User: The target is an RNA polymerase sigma-70 factor from Bacteroidota, possibly one domain of it: MSQSFVSQKYSMKDGSNDLIEKLRQGNEAAYISLFNDYYSLLCAYSRRYVGRKDIAEEIVSETFFNLWNNRKKLGSVSSIKAYLFKAVANNSLQYLRKLKSEKKIEDYFSSTDGSNIGFKEVAENLTEQSLLVQELSIRIEDAVNQLPPQQQTVFRLKRFEGKTNKEIADEMGIAVKTVEMHLSKAMLSLRNDLKDYLPAFLLFLLLK
The starting design is a 76-residue minibinder: NKKELKKIAEAVIDEIAEEIKKNGSSEQAEKLVRSLRIIVDILAVEDDDEEDEELLEILIKALMRIAKKLKAAEAQ

Here is the predicted structure of the unmutated complex.
Amino acid sequence: MSQSFVSQKYSMKDGSNDLIEKLRQGNEAAYISLFNDYYSLLCAYSRRYVGRKDIAEEIVSETFFNLWNNRKKLGSVSSIKAYLFKAVANNSLQYLRKLKSEKKIEDYFSSTDGSNIGFKEVAENLTEQSLLVQELSIRIEDAVNQLPPQQQTVFRLKRFEGKTNKEIADEMGIAVKTVEMHLSKAMLSLRNDLKDYLPAFLLFLLLK
Amino acid sequence: NKKELKKIAEAVIDEIAEEIKKNGSSEQAEKLVRSLRIIVDILAVEDDDEEDEELLEILIKALMRIAKKLKAAEAQ
């Protein structure tokens, strides 16, 4: 969860050692306070992934139920807020995986096929995701900046400038196979860096 | 199997990019298309990761919905 999201929504109490210890000890008042502080926000968050209010409420309720039942195992948690958002995202993904396993996912999201939406409005929906695209672009840029220099150069020429592998090889004075190797290694590195982010982003994209 | 899913995803992205280009692309739409191609490359890395394959299938379905909406909107 980004810091700006927390600042925009409302002042939220983060998981401190004191709060986590109270939860571990079975302090019902701490649990109720946490529920009241986060329930609506987590439901809005889950709804972005699953698209339905009733399903989002079920997921968030189950997340809090599991938090309480497993409260004694919270010793390794450093932020209860981060724990809750990660759990809701994972549970939302698991729900959509069940829909896929039952081959219902297209039916679930395809109810708007007969829409009279004009091209401008569809294009505006894509640009309405501009904050999401900016977030993805920032994460990709950060991951690319961490690549070894030749991998970074090859990746940028390929994916940002649209050059072919042969054009890159000619420009850098290296073999085409070397360009292919750098790209393969760069993609592995990017996947590892983005591994935890991609499921949530793809599920959000599917909901739109 | 990732190889086949990659081909499908790339074909749908190509279709989306073509529809955007026909109707006057924007900087945000072009950034989205580039980001989607990068995601396909990341998920199609050759290994036996079953979650990447599942995520590719989810992406393909989202892309097909986007393409369908763009084609329907063009008729307006």
Where does the binder sit, and what holds it there?

Reply: Helices 2 and 3 of the binder do most of the work. Binder Ile38, Ile39, Ile42 and Val45 on helix 2, with Leu55, Ile58, Leu59 and Ala62 on helix 3, cover a greasy target surface that includes Leu136, Ile140, Phe155, Met187, Leu198, Phe201, Leu202 and Leu206. Around it, acidic binder residues pair with the target's Arg97, Lys100, Arg159 and Arg191. All of this, structures and outcomes alike, is computed by prediction and judged at the binding interface; nothing here is measured.

User: Trial 1 is L55Q/R65K, both on helix 3. Leu55 packs against the target's Pro199 and Leu202, and the Arg65 side chain hydrogen-bonds to the backbone of target Leu206. What happens?

Reply: The predicted effect is neutral, so the start remains the running best. Gln55 keeps Leu202 but loses Pro199, and Lys65 has only a faint contact with Leu206. Binder Leu36 picks up target Phe201, which may offset some of the loss.

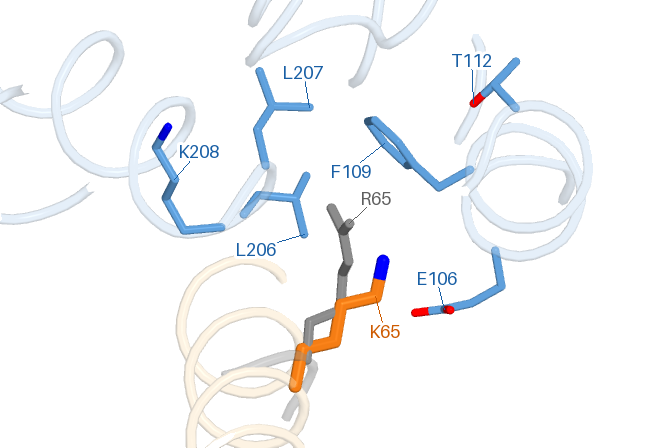
R65K near the target's Leu206 and Lys208, with the old side chain in gray, the new one in orange and the target's residues in blue. Only one of the repeated predictions is pictured each time, with dashes for its possible hydrogen bonds; the text follows the consensus of the predictions, so the two can differ.

User: Trial 2 is I39N/E74V. Ile39 is on helix 2, against the target's Leu136, Leu198 and Phe201; Glu74, late in helix 3, has no steady target contact. How does the pair fare?

Reply: It underperforms in silico by a wide margin, and the running best is unchanged. The model can't place this variant reliably, so its new contacts can't be read. A polar Asn facing three hydrophobic target residues is a plausible cause, though E74V is not ruled out.

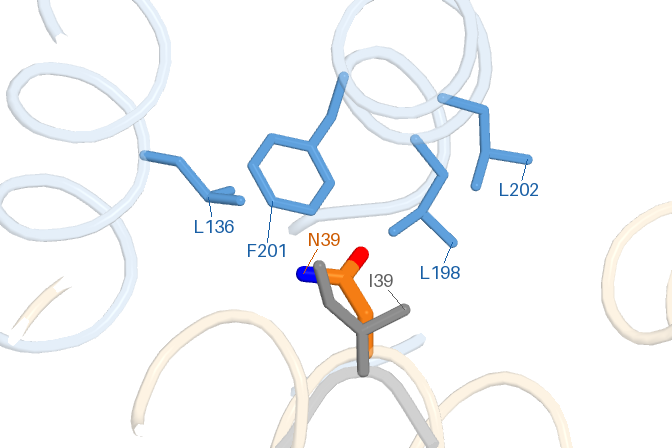
I39N beside the target's Leu136, Leu198, Phe201 and Leu202.

User: Trial 3 is E54A/A62M on helix 3. Glu54 forms a salt bridge with target Arg97, and Ala62 packs on target Leu205 and Leu206. Does the mutation pair matter?

Reply: Hardly at all in the prediction, and the running best stays. Ala54 has no steady target contact, while Met62 touches the same two leucines as before. The larger side chain reaches no new target residue, which may be why it brings no gain.

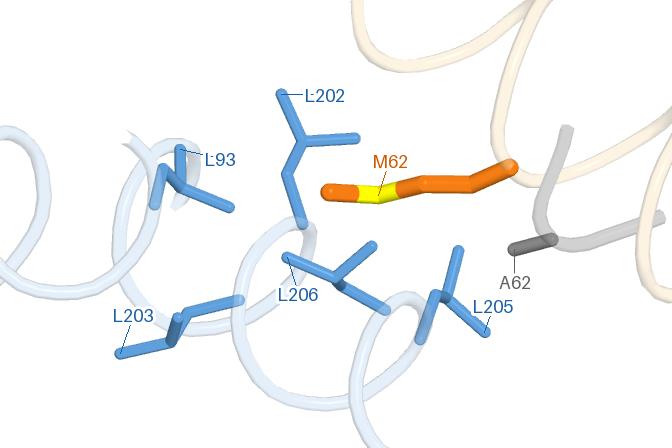
A62M among the target's Leu93, Leu202, Leu203, Leu205 and Leu206.

User: Trial 4 is I58F/K69W, again on helix 3. Ile58 packs on target Leu206, and the Lys69 side chain hydrogen-bonds to the backbone of target Lys208. What do two aromatics do?

Reply: The pair ranks worse, so it is not carried forward. Phe58 adds target Leu93 to Leu206, and Trp69 packs on target Phe119 and Val122 but gives up the hydrogen bond. The extra contacts don't explain the drop, and the two mutations can't be separated.

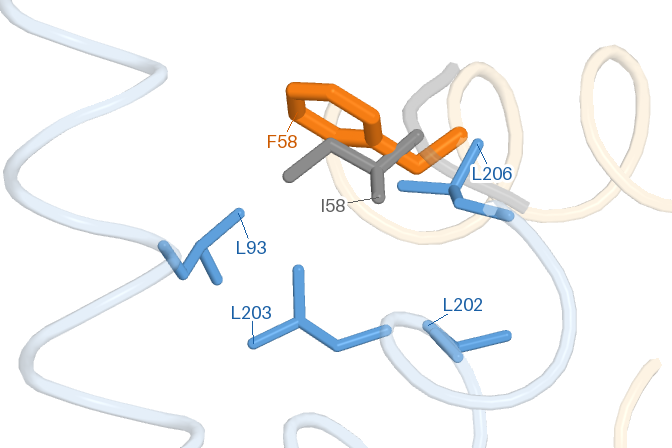
I58F facing the target's Leu93, Leu202, Leu203 and Leu206.

User: Trial 5 is D47Y, alone. Asp47 sits in the loop between helices 2 and 3 and forms a salt bridge with target Arg191. Can Tyr replace it?

Reply: Yes, with no real change in predicted affinity; the running best stays. Tyr47 packs on target Leu188 and Arg191, so contact with the arginine survives without the charge pair. That exchange probably accounts for the even result.

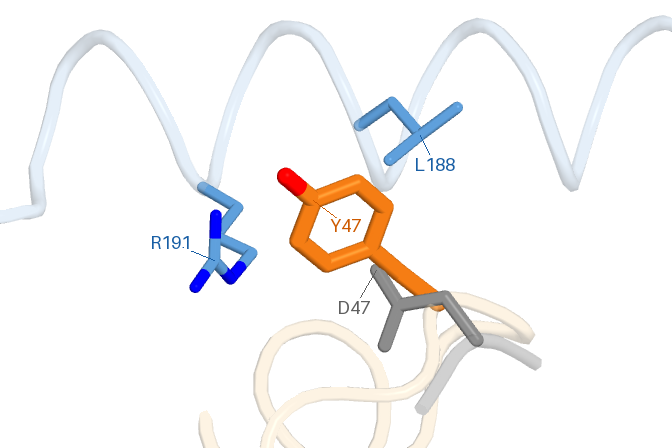
D47Y at the target's Leu188 and Arg191, with the old binder laid onto the new pose.

User: Trial 6 is I66K on helix 3, where Ile66 only grazes target Leu205. What does a charged side chain do there?

Reply: It comes out level with the running best, which is kept. Lys66 packs on Leu205, perhaps through the greasy part of its long chain. Elsewhere, binder Glu46 gains target Leu188, while Asp47 loses its salt bridge with Arg191 and Ile39 loses Leu136.

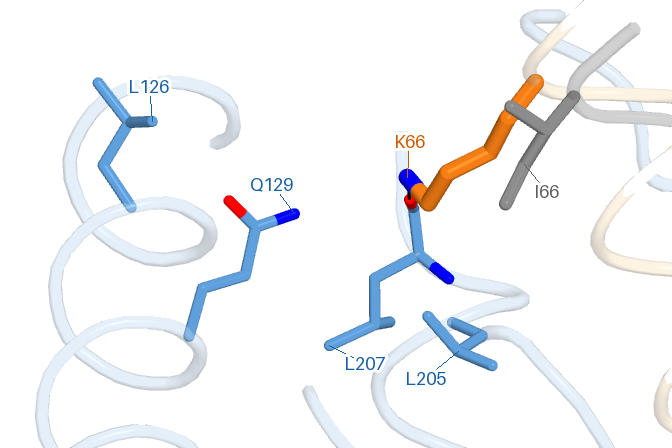
I66K near the target's Leu126, Gln129, Leu205 and Leu207.

User: Trial 7 is I66Q/K69R, changing the same position plus the lysine that bonds to the backbone of target Lys208. Any effect?

Reply: Again there is no meaningful difference, and the running best stands. Gln66 packs on target Leu126 and hydrogen-bonds to the backbone of Lys208; Arg69 keeps its own bond to that backbone and adds a salt bridge with target Asp113. The loss of Asp47's salt bridge with Arg191 may cancel part of this.

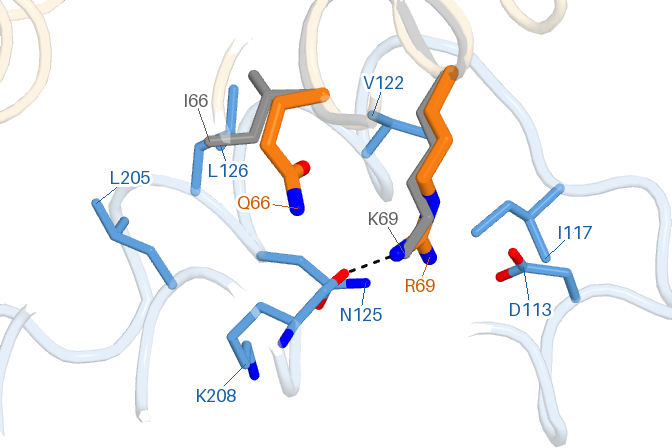
I66Q and K69R around the target's Asp113, Leu126, Leu205 and Lys208.

User: Trial 8 is R34E/L70F. Arg34, on helix 2, packs on target Phe160; Leu70, on helix 3, has no steady target contact. What does reversing the charge at 34 do?

Reply: With L70F alongside, the predicted effect is flat, and the running best is retained. Glu34 still packs on Phe160, and Phe70 finds no steady partner on the target. Phe160 carries no charge, which fits its tolerance of either sign.

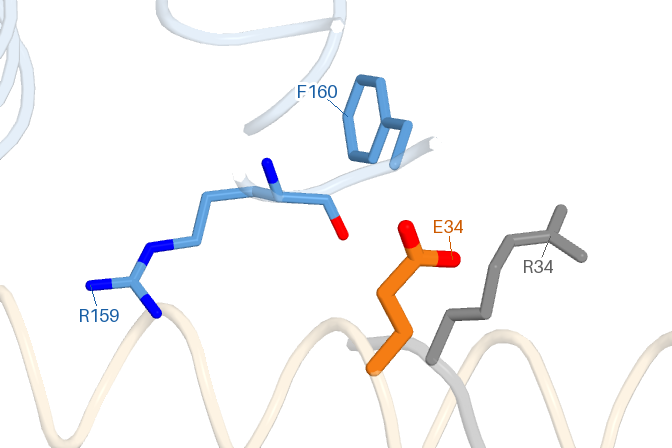
R34E next to the target's Arg159 and Phe160.

User: Trial 9 is E57W, alone on helix 3. Glu57 packs on target Lys100 and pairs with its charge. What does Trp do instead?

Reply: It ranks about even, so the running best stays. Trp57 makes no steady target contact, and Glu54's contacts with target Arg97 go too, while binder Ile66 gains target Leu126. The prediction seems to lean little on these outer charge pairs.

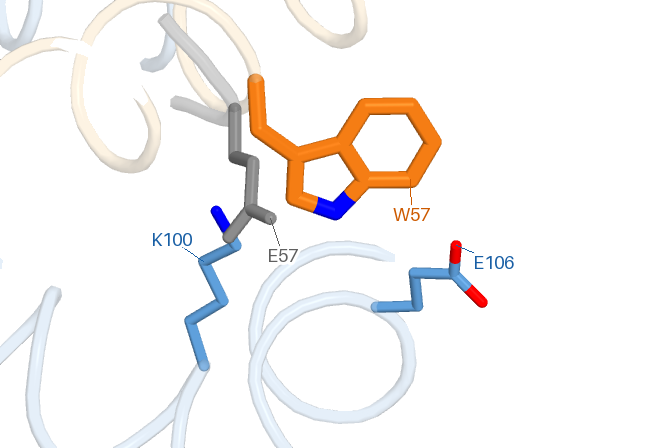
E57W by the target's Lys100 and Glu106.

User: Trial 10 is Q28F, at the start of helix 2, where Gln28 makes only slight contact with target Ser130 and Val133. Does an aromatic help?

Reply: Not noticeably; it matches the running best without replacing it. Phe28 packs on Ser130, a small polar neighbor that gives an aromatic ring little greasy surface. Two salt bridges, binder Glu51 to target Arg97 and Glu57 to target Lys100, disappear.

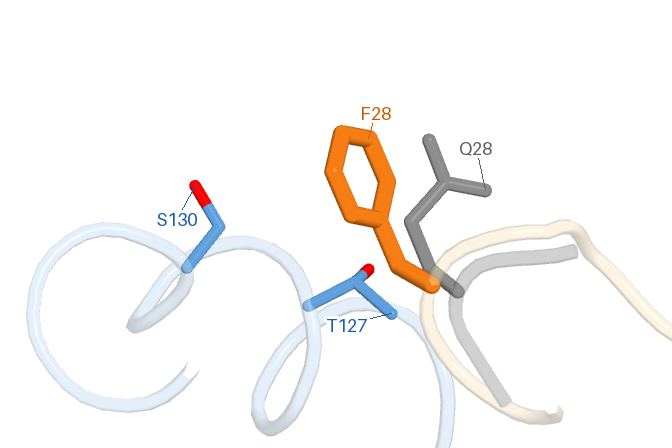
Q28F against the target's Thr127 and Ser130.

User: Trial 11 is I38H/L59F. Ile38, on helix 2, packs on target Ile140, Phe155 and Arg159; Leu59, on helix 3, packs on target Leu202. How does this pair do?

Reply: It comes out far behind in the prediction, and the running best is untouched. No reliable placement results, so nothing can be said of new contacts. His is more polar than Ile and may suit Ile140 and Phe155 poorly, but L59F could equally share the blame.

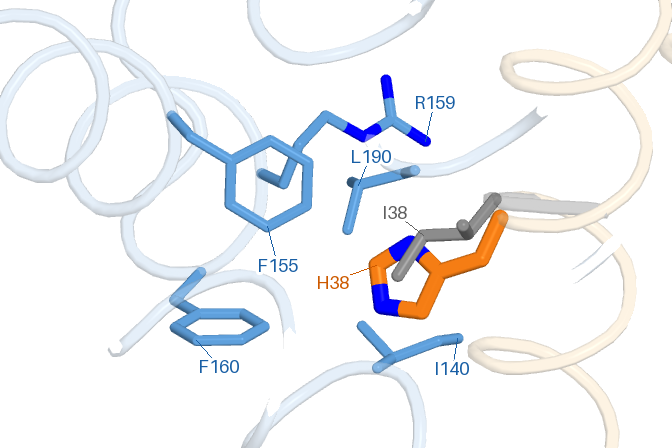
I38H near the target's Ile140, Phe155, Arg159 and Phe160.

User: Trial 12 is L36K/Q76L. Leu36, on helix 2, has only a light contact with target Leu205, and Gln76, at the binder's end, has none that is steady. What follows?

Reply: Predicted affinity decreases sharply, and the running best remains. The placement is again unreliable. Such slight starting contacts don't explain so large a loss, and the trial doesn't show which mutation causes it.

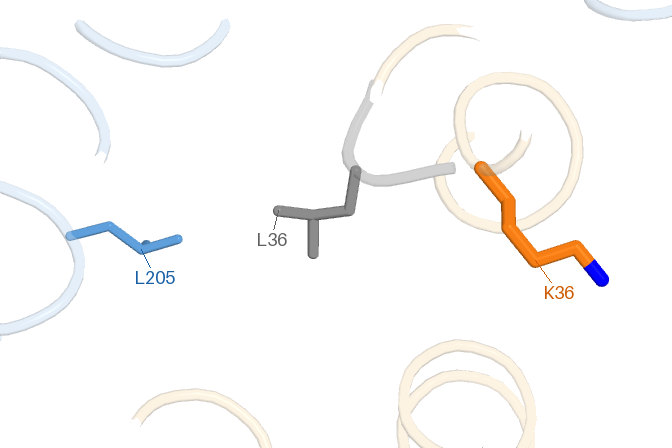
L36K by the target's Leu205, with the variant laid onto the earlier design's pose.

User: Trial 13 is I39P, returning to the helix 2 position that faces target Leu136, Leu198 and Phe201. What does Pro do by itself?

Reply: It ranks far worse, and the running best holds. The model finds no dependable placement. Pro is hydrophobic, so polarity isn't the issue here; it tends to disrupt helices, and residue 39 lies within one.

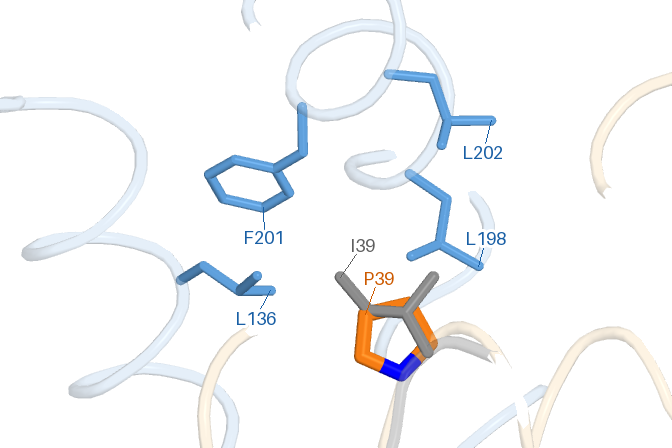
I39P facing the target's Leu136, Leu198, Phe201 and Leu202.

User: Trial 14 is E54M/L55K on helix 3. Glu54 pairs with target Arg97, and Leu55 packs on target Pro199 and Leu202. Does the swap of character matter?

Reply: The prediction shows no clear change, so the running best is kept. Met54 packs on target Arg97 and Ile105, replacing a charge pair with greasy contact. Lys55 holds Leu202 but drops Pro199, just as Gln55 does in trial 1.

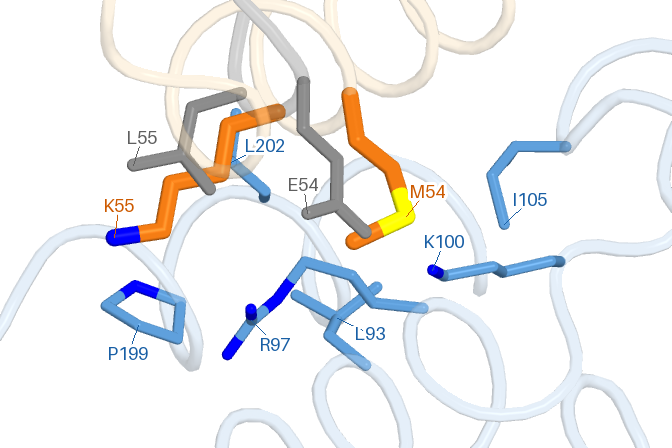
E54M and L55K among the target's Arg97, Ile105, Pro199 and Leu202.

User: Trial 15 is E54S/L59Y. Position 54 faces target Arg97 once more, and Leu59 packs on target Leu202. What is the outcome?

Reply: This pair underperforms in silico, and the running best stays. Ser54 loses its steady contact, while Tyr59 packs on both Leu202 and Leu205. Since Ala54 and Met54 cost nothing noticeable in their own pairs, suspicion falls on L59Y, but the contacts don't show why.

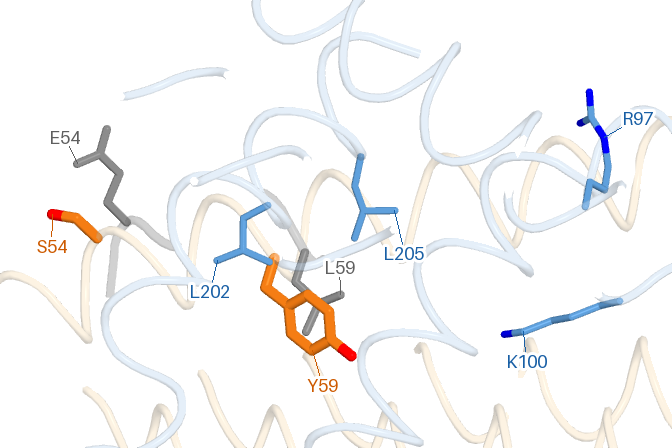
E54S and L59Y near the target's Arg97, Lys100, Leu202 and Leu205.

User: Trial 16 is E19I/D41V. Glu19, on helix 1, has no steady target contact; Asp41, on helix 2, forms a salt bridge with target Arg159 and packs on target Met187. What do two greasy residues do?

Reply: The pair outperforms the running best and replaces it, so both mutations carry forward. Ile19 now packs on target Phe119, and Val41 still packs on Arg159 and Met187 without the salt bridge. Greasy side chains probably suit Phe119 and Met187, though the gain can't be divided between them.

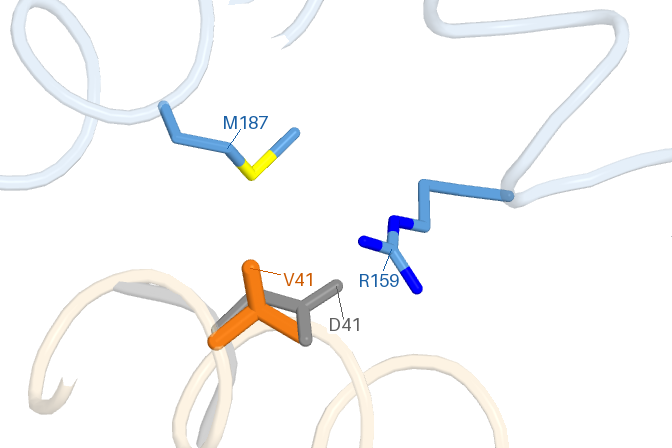
D41V at the target's Arg159 and Met187, with the old binder laid onto the new pose.

User: Trial 17 adds S35D to that new running best. Ser35, on helix 2, lightly touches target Ser137 and Ile140. What does an acid do there?

Reply: It ranks better and becomes the running best. Asp35 packs on target Leu136 and Ile140, and neighboring binder Lys31 gains a hydrogen bond to target Ser137. That bond may help, but an acid beside two greasy residues is not an obvious improvement, and the contacts explain it only in part.

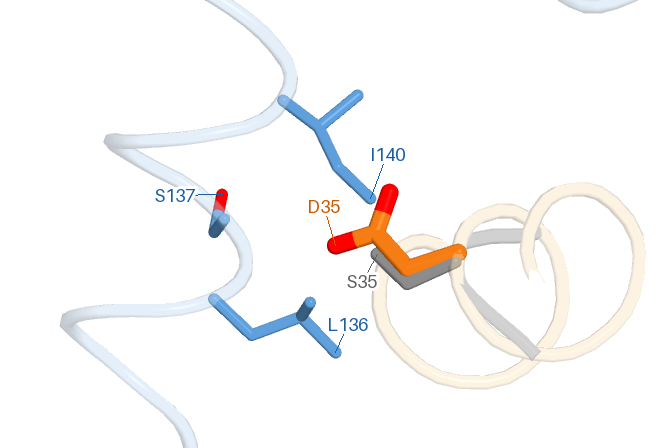
S35D beside the target's Leu136, Ser137 and Ile140.

User: Trial 18 puts L32F/R65K on the design that now carries E19I, D41V and S35D. Leu32, on helix 2, packs on target Thr127, and Arg65's side chain bonds to the backbone of target Leu206. How does it compare?

Reply: The predicted effect is positive, and the pair joins the running best. Phe32 packs on target Thr127, Val133, Phe201 and Leu205, while Lys65 keeps the bond to Leu206's backbone. The larger aromatic is the likelier source, since R65K brings no gain beside L55Q in trial 1, but no trial tests L32F alone.

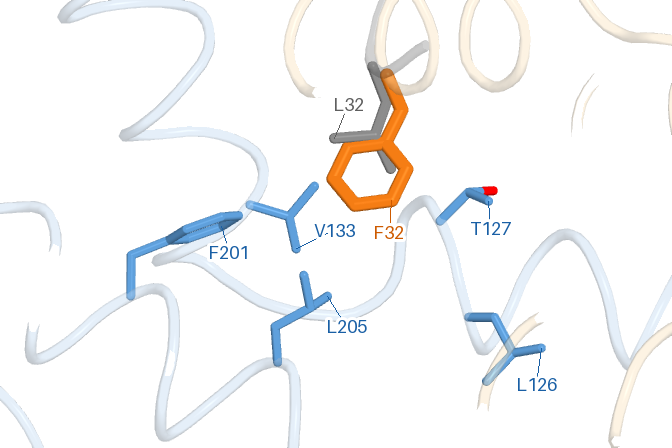
L32F among the target's Leu126, Thr127, Val133, Phe201 and Leu205.

User: Which design is the overall best, and how far has it moved?

Reply: The product of trial 18 is the best, and it ranks far better than the start in the prediction. It carries E19I, L32F, S35D, D41V and R65K: NKKELKKIAEAVIDEIAEIIKKNGSSEQAEKFVRDLRIIVVILAVEDDDEEDEELLEILIKALMKIAKKLKAAEAQ

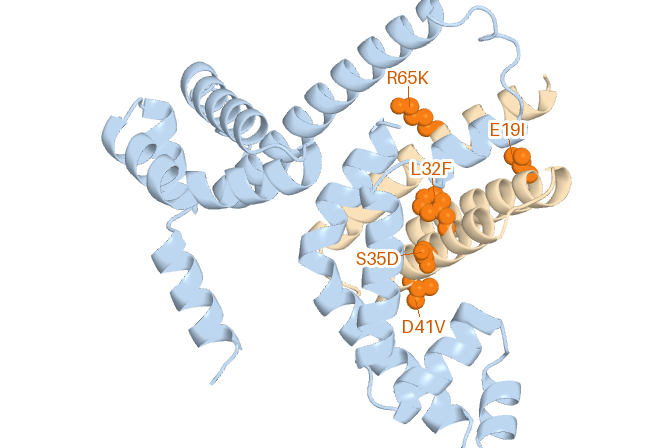
The whole final complex, with the target in pale blue, the binder in pale orange and the side chains that differ from the start as orange spheres.

User: So what does this target want from a binder?

Reply: The predictions favor a continuous greasy face on helices 2 and 3. In the final model, binder Ile38, Ile39, Val41, Ile42 and Val45 cover the target from Leu136 and Ile140 to Met187 and Leu198, while Leu55, Ile58, Leu59 and Ala62 cover Pro199 to Leu206. Position 39 is the clearest anchor: keep Ile, and avoid Pro, which fails alone, and probably Asn, which fails in a pair. Keeping Ile38, Leu36 and Leu59 is also the safer choice, though every mutation there is tested with a partner.

Added contact pays in some places only. A broad aromatic at 32, and greasy residues at 19 and 41, appear in pairs that rank better; aromatics at 58 and 59 appear in pairs that rank worse. Asp at 35 is favored on its own evidence. At 65, Lys serves as well as Arg as far as the trials show, and at 69 a Lys or Arg that bonds to the backbone of target Lys208 looks safer than Trp.

The rim is more forgiving. Changes at 47 and 57 alone, and at 54 in two of three pairs, leave the ranking about level, so salt bridges to the target's Arg97, Lys100 and Arg191 seem individually replaceable. Position 66 accepts Lys, and Gln in a pair, while 55 accepts Gln or Lys in pairs. The predictions therefore favor protecting the greasy core first, filling gaps beside it next, and not counting on any single outer charge pair.